The target is the Cyanovirin-N domain-containing protein from Rhizoctonia solani.

Target sequence: MRFTTIVTLSFITAAFGAPFAKRQEQLNGNVLFCTERDFAGVCARTPPTDGGCKGLNDIFNRNISSFQIEPEGAFVCVLWSDANCQGSNPGGWIRASIADLSVINFENTASSYQCKSA

Starting nanobody, numbered sequentially along its chain: QLQLVESGGGLVQAGGSMRLSCAASGTFDLVLVGWHRQAPGKQRELVARIVKRSIYYDDSVKGRFTISRDNTKNTVYLQMNSLKVEDTAVYYCAAKDPRDIVDDIDYKYWGQGTQVTVSS

Predicted structure:
């Protein structure tokens, strides 16, 4: 029996940041959400990650009344009633601006959201 | 120019009650308000916060303190019941500028503080 030893050289190129770890891709654009209808009150604007679930902090948890994707159509999102993208949702993906979340029965209801490429 | 004015502090016996008030000058709406306290030699700590329906209490005051807002007076209150000697501190109200669009809390406006002293 002949054993052929194949020596494979694997070159791992170190990149800046966390080598060997997969990064969630940040989507191009922002979500905007506010405590009052019509984007009033206290607001946050932040780029989401692709497929990542994001919890709302104490300011916004079950306390938002408007939600927007900037620019329209950059990605889609769903709102969730419970943390970790669990519980109920309003039955569809948001693609644009909702100035009044009561029109989808989700005013003061969202605890988390997740977004994805459209 | 925004000024916050606290009132209602003073001396109270342990087990007693006291209500603090926080009002803003001018037409500034108190949207997000935090009550903080600082005991001698300690760091300032958040006691309670209100923004719309979202209310936070520090564990040390849950069930004893109630934060509320009177929209008709643009005033935020801290009702303090069952007071303990360890509640002795200077109490500050602080407000976030609602025009800042960020998802973290930055209290830009502070009152001068009101002393609360709980005697045994």
């Amino acid at each position: 029996m002949r054993f052929t030893t194949i020596v494979t050289l694997s070159f791992i190129t170190a990149a800046f940041g966390a080598p060997f770890a997969k990064r969630q891709e940040q989507l191009n654009g922002n979500v905007l959400f506010c405590t009052e209808r019509d984007f009033a009150g206290v607001c946050a604007r932040t780029p989401p990650t692709d497929g990542g679930c994001k919890g709302l902090n104490d300011i916004f948890n079950r306390n938002i009344s408007s939600f927007q994707i900037e620019p329209e159509g950059a990605f889609v999102c769903v709102l969730w009633s419970d943390a970790n993208c669990q519980g109920s949702n309003p039955g569809g993906w948001i693609r644009a601006s909702i100035a009044d979340l009561s029109v989808i029965n989700f005013e003061n209801t969202a605890s988390s959201y997740q977004c994805k490429s459209a | 120019q925004l000024q916050l004015v606290e009132s209602g502090g003073g001396l109270v016996q342990a087990g007693g009650s006291m209500r603090l008030s926080c009002a803003a000058s001018g037409t500034f709406d108190l949207v997000l308000v935090g009550w903080h306290r600082q005991a001698p030699g300690k760091q300032r700590e958040l006691v309670a916060r209100i923004v719309k329906r979202s209310i936070y209490y520090d564990d040390s005051v849950k069930g004893r303190f109630t934060i509320s807002r009177d929209n008709t007076k643009n005033t935020v209150y801290l009702q303090m019941n069952s007071l303990k000697v360890e509640d002795t501190a200077v109490y500050y109200c602080a407000a976030k500028d609602p025009r800042d669009i960020v998802d973290d809390i930055d209290y830009k406006y502070w009152g001068q503080g009101t002393q609360v002293t709980v005697s045994s």

Every structure and outcome here reflects a computed view of the interface, not a laboratory measurement.

Say we engineer Ile101Leu into the binder's CDR3. Is the prediction a gain, a loss, or no real change in binding?

Result: A loss. Neither the starting design nor the mutant is placed reliably on the target, so contacts cannot explain why moving the side chain's branch hurts. Ile101 stays.

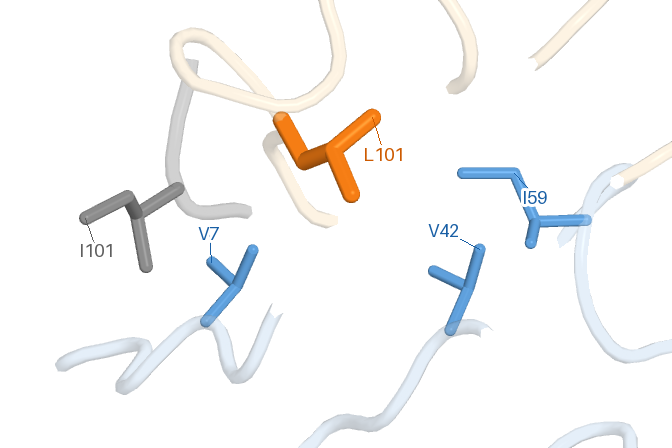
Ile101Leu, with the old binder overlaid on the new pose, shows the old side chain in gray, the new one in orange, and target Val7, Val42 and Ile59 in blue. In every panel, a dashed line is a polar contact in that particular model; the text counts only contacts that most of the models share.

What does Val51Leu, in CDR2, do to predicted affinity for the target?

Result: Lowers it. Leucine adds a carbon, but the pose is uncertain with either residue, leaving the cause open. The starting design remains the best so far.

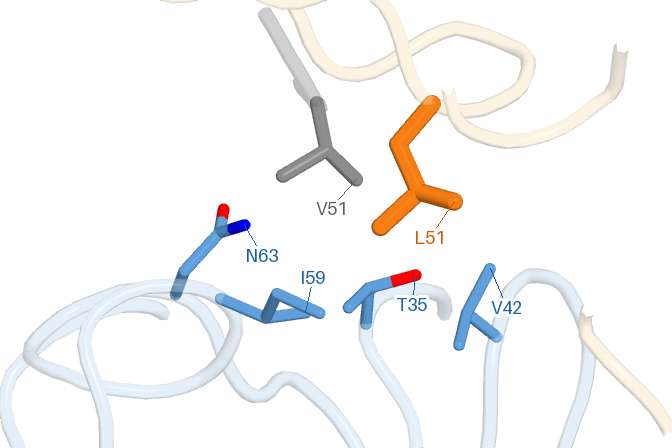
Val51Leu is shown with target Thr35, Val42, Ile59 and Asn63.

Does modelled binding get worse or better with the CDR3 mutation Val102Leu?

Result: Worse, most likely. Again there are no dependable contacts to compare before and after, and the mutation is dropped.

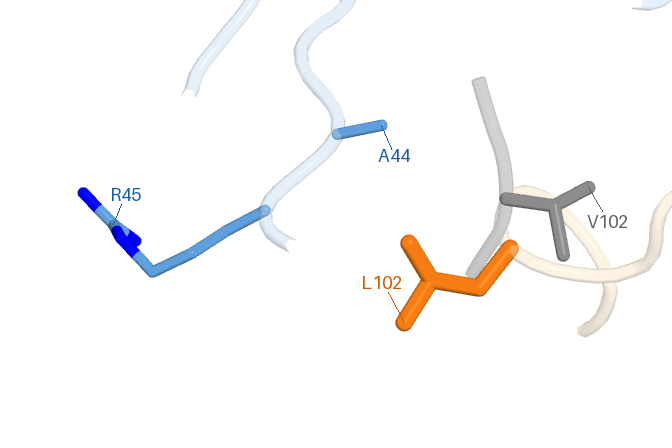
Val102Leu appears beside target Ala44 and Arg45, with the old binder overlaid on the new pose.

Is the CDR2 mutant Ser54Asn predicted to bind more tightly than the best design so far?

Result: Yes, more tightly. With serine the binder has no well-defined placement. Its new Asn54 hydrogen-bonds to the backbone of target Asp58, Ile59 and Asn61 and rests against Asn63. The longer amide side chain plausibly reaches loop backbone that serine cannot. Asn54 is carried forward.

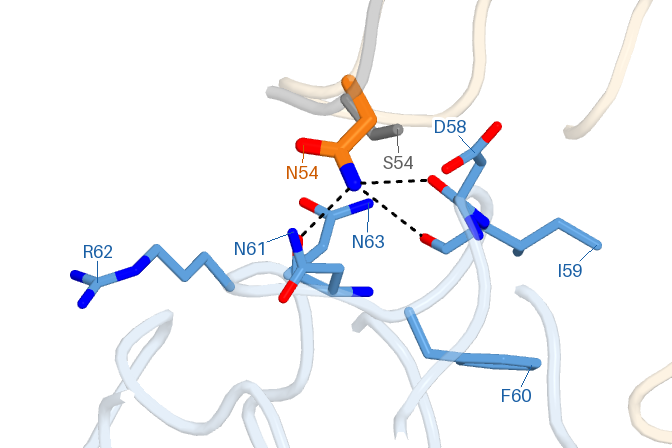
Ser54Asn is shown with the target loop from Asp58 to Asn63.

How would you categorise the predicted effect of Val102Thr in CDR3: affinity-enhancing, affinity-reducing, or affinity-neutral?

Result: Strongly affinity-enhancing. Valine only grazes target Cys43, Ala44 and Phe60, whereas threonine forms a backbone-to-backbone hydrogen bond with Cys43, in a target strand. That bond does not involve the side chain, so the benefit may be indirect: a polar residue of valine's size could help CDR3 settle against the strand. Thr102 is kept alongside Asn54.

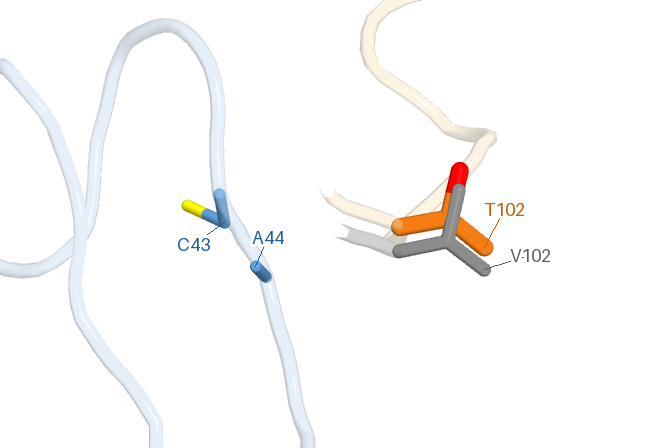
Val102Thr is shown with target Cys43 and Ala44.

Say we put Val31Tyr into CDR1. Should we expect a gain, a loss, or no real change in binding?

Result: A large predicted loss. The binder's Val31 nestles against target Gly41 and Val42, and with tyrosine the complex is no longer modelled with confidence. The ring is probably too bulky for so close an approach. Val31 stays.

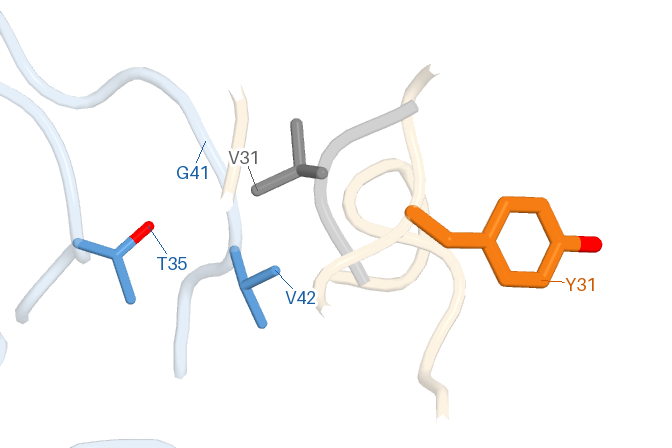
Val31Tyr is shown with target Thr35, Gly41 and Val42.

What does the CDR3 mutation Ile105Trp do to computed affinity?

Result: Lowers it sharply. The binder's Ile105 makes a hydrophobic contact with target Ile59, while the mutant finds no reliable pose. Tryptophan is also hydrophobic, which suggests that its size or flat shape is the difficulty. Ile105 is retained.

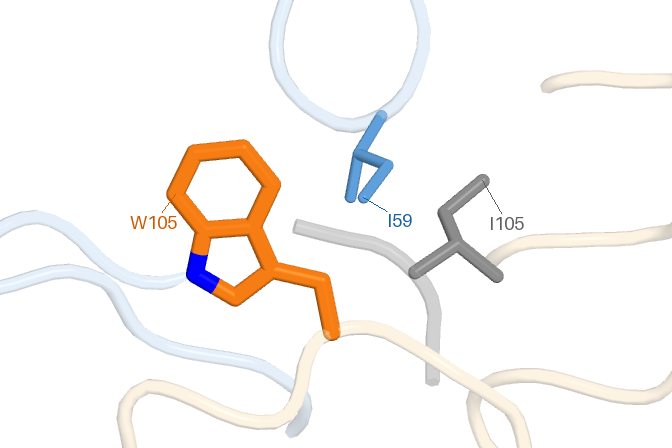
Ile105Trp appears beside target Ile59, with the mutant overlaid on the earlier design's pose.

Does predicted binding get worse or better with Lys52Leu in CDR2?

Result: Much worse, most likely. The binder's Lys52 lies against target Thr35 and Asn63, hydrogen-bonds to the backbone of both, and also bonds to Ser65 and Asn108. Leucine's side chain cannot donate hydrogen bonds, which may be why the mutant's placement becomes uncertain. Lys52 stays.

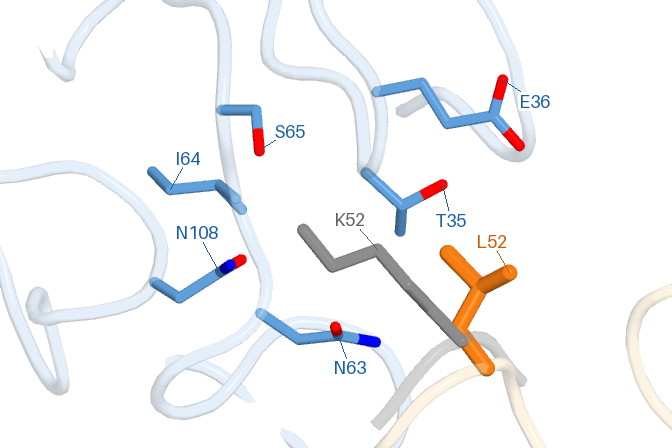
Lys52Leu is shown with target Thr35, Asn63, Ser65 and Asn108.

Is the CDR2 mutant Val51Tyr expected to bind more tightly than the best design so far?

Result: No, far less tightly. The binder's Val51 touches target Ile59, and its backbone hydrogen-bonds to target Asn63. No trustworthy pose emerges with tyrosine, perhaps because the ring pushes CDR2 away from that loop. The mutation is discarded.

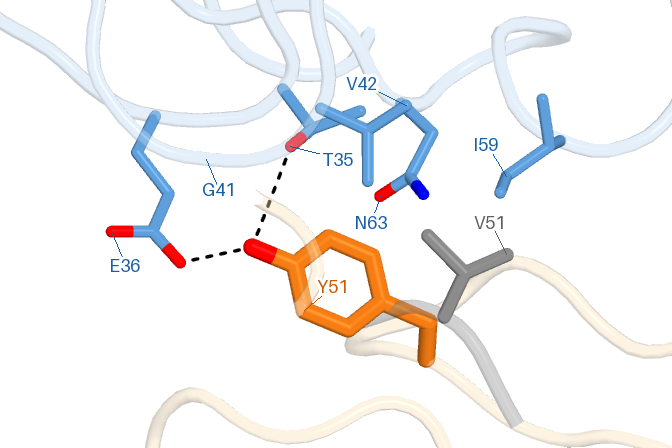
Val51Tyr is shown with target Thr35, Val42, Ile59 and Asn63.

Is Thr102Met, in CDR3, predicted to be affinity-enhancing, affinity-reducing, or affinity-neutral?

Result: Strongly affinity-reducing. Threonine pairs its backbone with that of target Cys43, but methionine leaves the binder without a clear placement. Together with the earlier leucine mutant, this suggests that longer nonpolar side chains suit the position poorly. Thr102 stays.

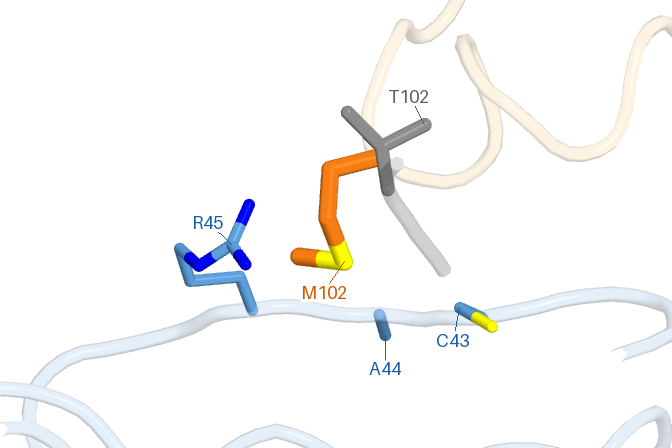
Thr102Met appears beside target Cys43, Ala44 and Arg45, with the mutant overlaid on the earlier design's pose.

Say we engineer Asp29Arg into CDR1. Gain, loss, or no real change in predicted binding?

Result: Gain. Aspartate has no consistent partner on the target, whereas arginine forms a salt bridge with target Glu36. A long, positive side chain presumably suits this acidic loop residue better than a short, negative one. Arg29 joins Asn54 and Thr102 in the best design so far.

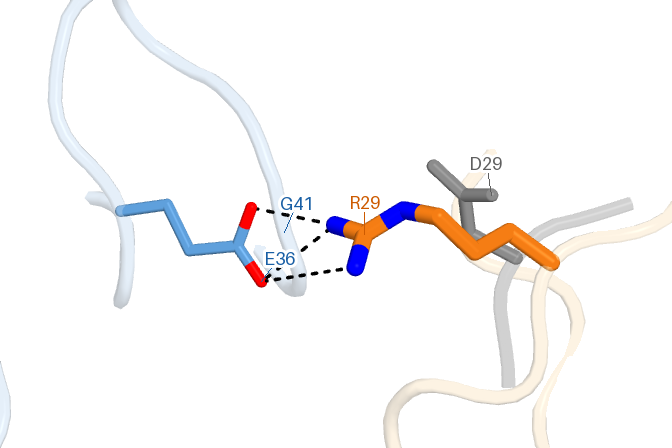
Asp29Arg is shown with target Glu36 and Gly41.

What does Asn54Thr, in CDR2, do to modelled affinity?

Result: Lowers it. In the best design so far, Asn54 hydrogen-bonds to the backbone of target Asp58 and Asn61 and leans on Asn63. Threonine offers only a hydrogen bond to Asn63, and the binder's neighbouring Arg53 loses its bonds to the backbone of target Arg62 and Asn108. The shorter, branched side chain seems both to lack reach and to unsettle its neighbour. Asn54 stays.

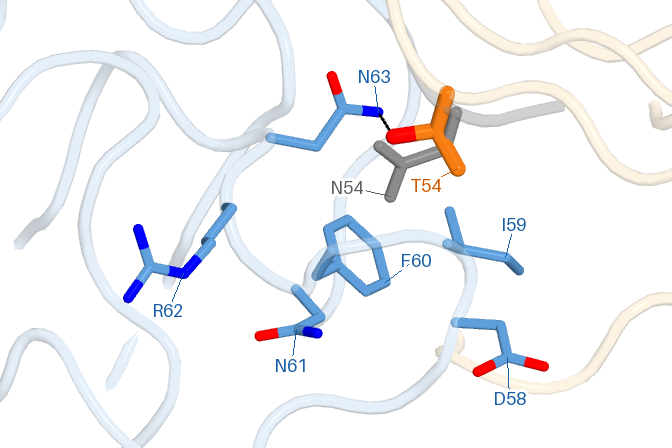
Asn54Thr is shown with target residues Asp58 through Asn63.

Does computed binding get worse or better with Asn54Asp at the same position?

Result: Much worse, most likely. Asparagine's bonds to the target backbone give way to simple contact with target Ile59. Elsewhere, binder Val51 gains contact with target Val42, but binder Arg49 loses its salt bridge to target Asp58. Aspartate has nearly asparagine's shape, so the likely causes are the missing hydrogen-bond donor and a negative charge near Asp58. Asn54 is again retained.

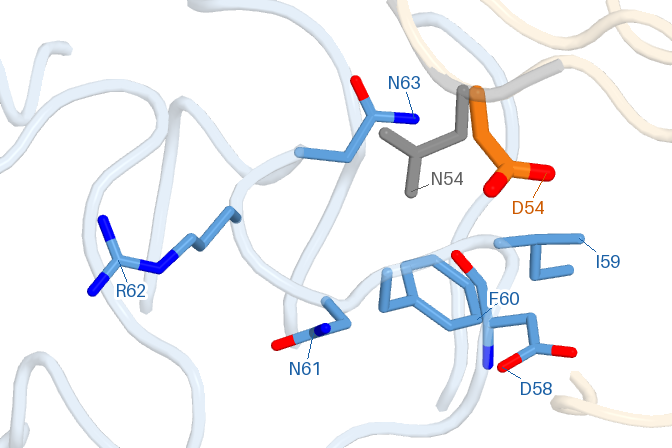
Asn54Asp is shown with the target loop spanning Asp58 to Asn63.

Is the CDR1 mutant Val31Phe predicted to bind more tightly than the best design so far?

Result: No, far less tightly. Valine's fit against target Gly41 and Val42 is replaced by an uncertain pose. Phenylalanine lacks tyrosine's hydroxyl yet also fares badly, pointing to the bulk of the ring as the shared problem. Val31 stays.

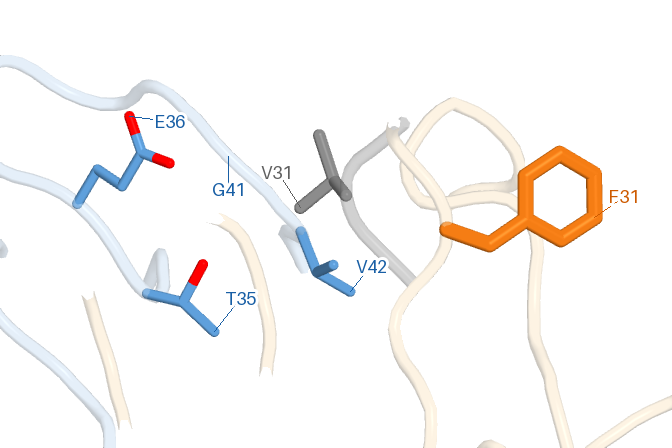
Val31Phe is shown with target Thr35, Glu36, Gly41 and Val42.

With Arg29, Asn54 and Thr102 now in the binder, how would you categorise Val51Leu: affinity-enhancing, affinity-reducing, or affinity-neutral?

Result: Affinity-reducing, by prediction. Leucine keeps valine's contact with target Ile59 and its backbone hydrogen bond to Asn63, and it also reaches target Thr35 and Val42. These contacts do not explain the decline, though crowding is possible. Touching more of the target need not mean fitting it better, and Val31 stays.

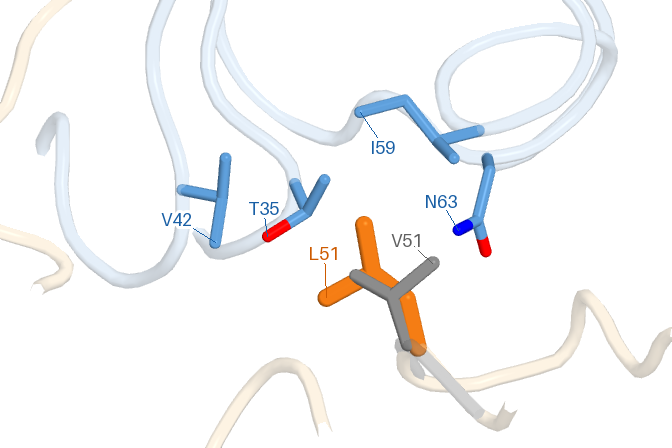
Val51Leu is drawn among target Thr35, Val42, Ile59 and Asn63.

What does Val51Tyr do to expected affinity now that the binder carries Arg29?

Result: Lowers it greatly. Valine holds its contacts with target Ile59 and Asn63, while tyrosine once more yields no dependable pose. The added CDR1 salt bridge apparently cannot offset an oversized residue here, and the mutation is dropped.

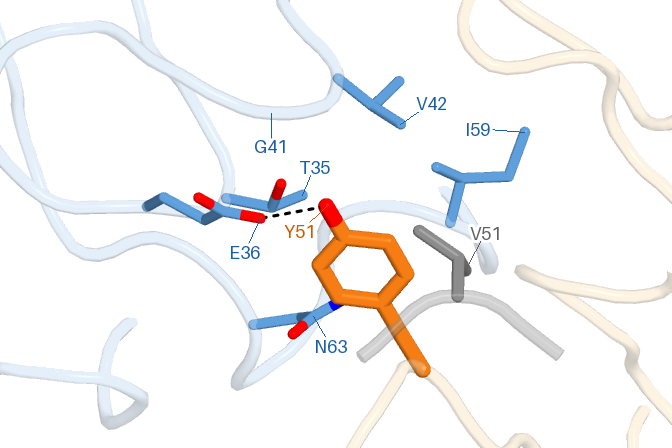
Val51Tyr is drawn among target Thr35, Glu36, Gly41, Val42, Ile59 and Asn63.

Does predicted binding get worse or better with Lys52Arg in CDR2?

Result: Much worse, most likely. Arginine keeps lysine's interactions with target Thr35 and Asn108 but loses those with Asn63 and Ser65. Positive charge alone seems insufficient: lysine's compact amino group probably fits this polar site in a way that neither arginine's broad tip nor nonpolar leucine can. Lys52 stays.

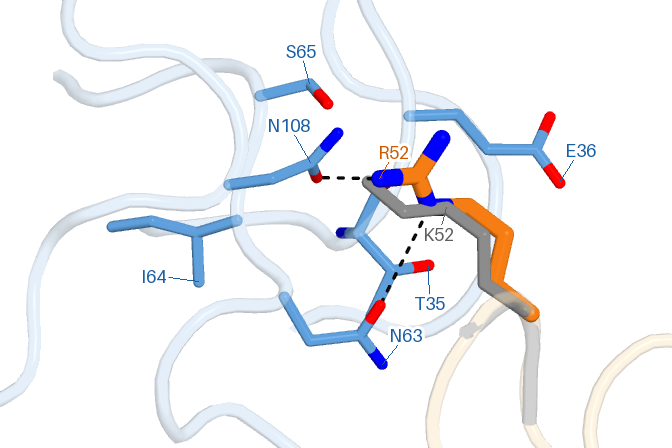
Lys52Arg is shown with target Thr35, Asn63, Ser65 and Asn108.

The best design overall carries Asp29Arg, Ser54Asn and Val102Thr. It ranks far above the starting design, and its interface is predicted with confidence.

Final sequence: QLQLVESGGGLVQAGGSMRLSCAASGTFRLVLVGWHRQAPGKQRELVARIVKRNIYYDDSVKGRFTISRDNTKNTVYLQMNSLKVEDTAVYYCAAKDPRDITDDIDYKYWGQGTQVTVSS

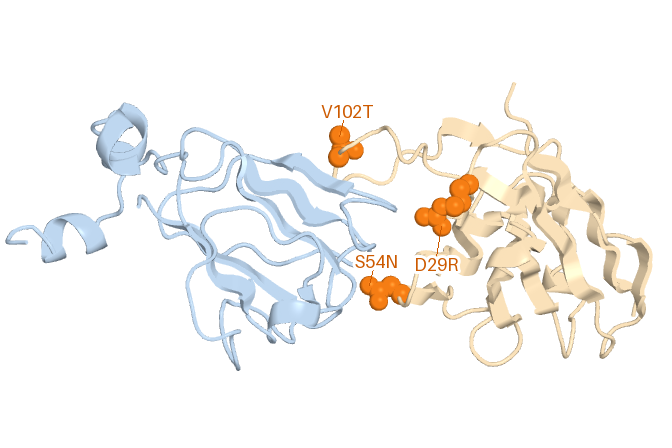
The whole final complex is shown with the target in pale blue, the binder in pale orange, and the side chains that differ from the start as orange spheres.

Against this target, the predictions favor a CDR2 that hydrogen-bonds closely to the target loop from Asp58 to Asn63. Binder position 54 does best with asparagine, whose amide reaches the loop's backbone, and position 52 with lysine, which links target Thr35, Asn63, Ser65 and Asn108. Binder Arg53 adds bonds to the target backbone and Arg49 pairs with target Asp58, though neither position is varied here. In CDR1, arginine is favored at position 29, opposite target Glu36.

Around these polar contacts, the predictions favor modestly sized side chains. In CDR3, threonine at 102 pairs its backbone with target Cys43, while isoleucine at 101 lies along the same strand. Valine at 31 fits against target Gly41 and Val42, and valine at 51 and isoleucine at 105 meet target Ile59. Binder Leu32, Lys96 and Asp103, also unvaried, rest against target Ile59, Val42 and Phe60 respectively.

The predictions disfavor aromatic rings at binder positions 31, 51 and 105, leucine at 51, 52, 101 and 102, methionine at 102, and serine or threonine at 54. They also weigh heavily against the seemingly conservative Lys52Arg and Asn54Asp, which suggests that this target rewards well-placed hydrogen-bond donors more than a mere likeness in charge or shape.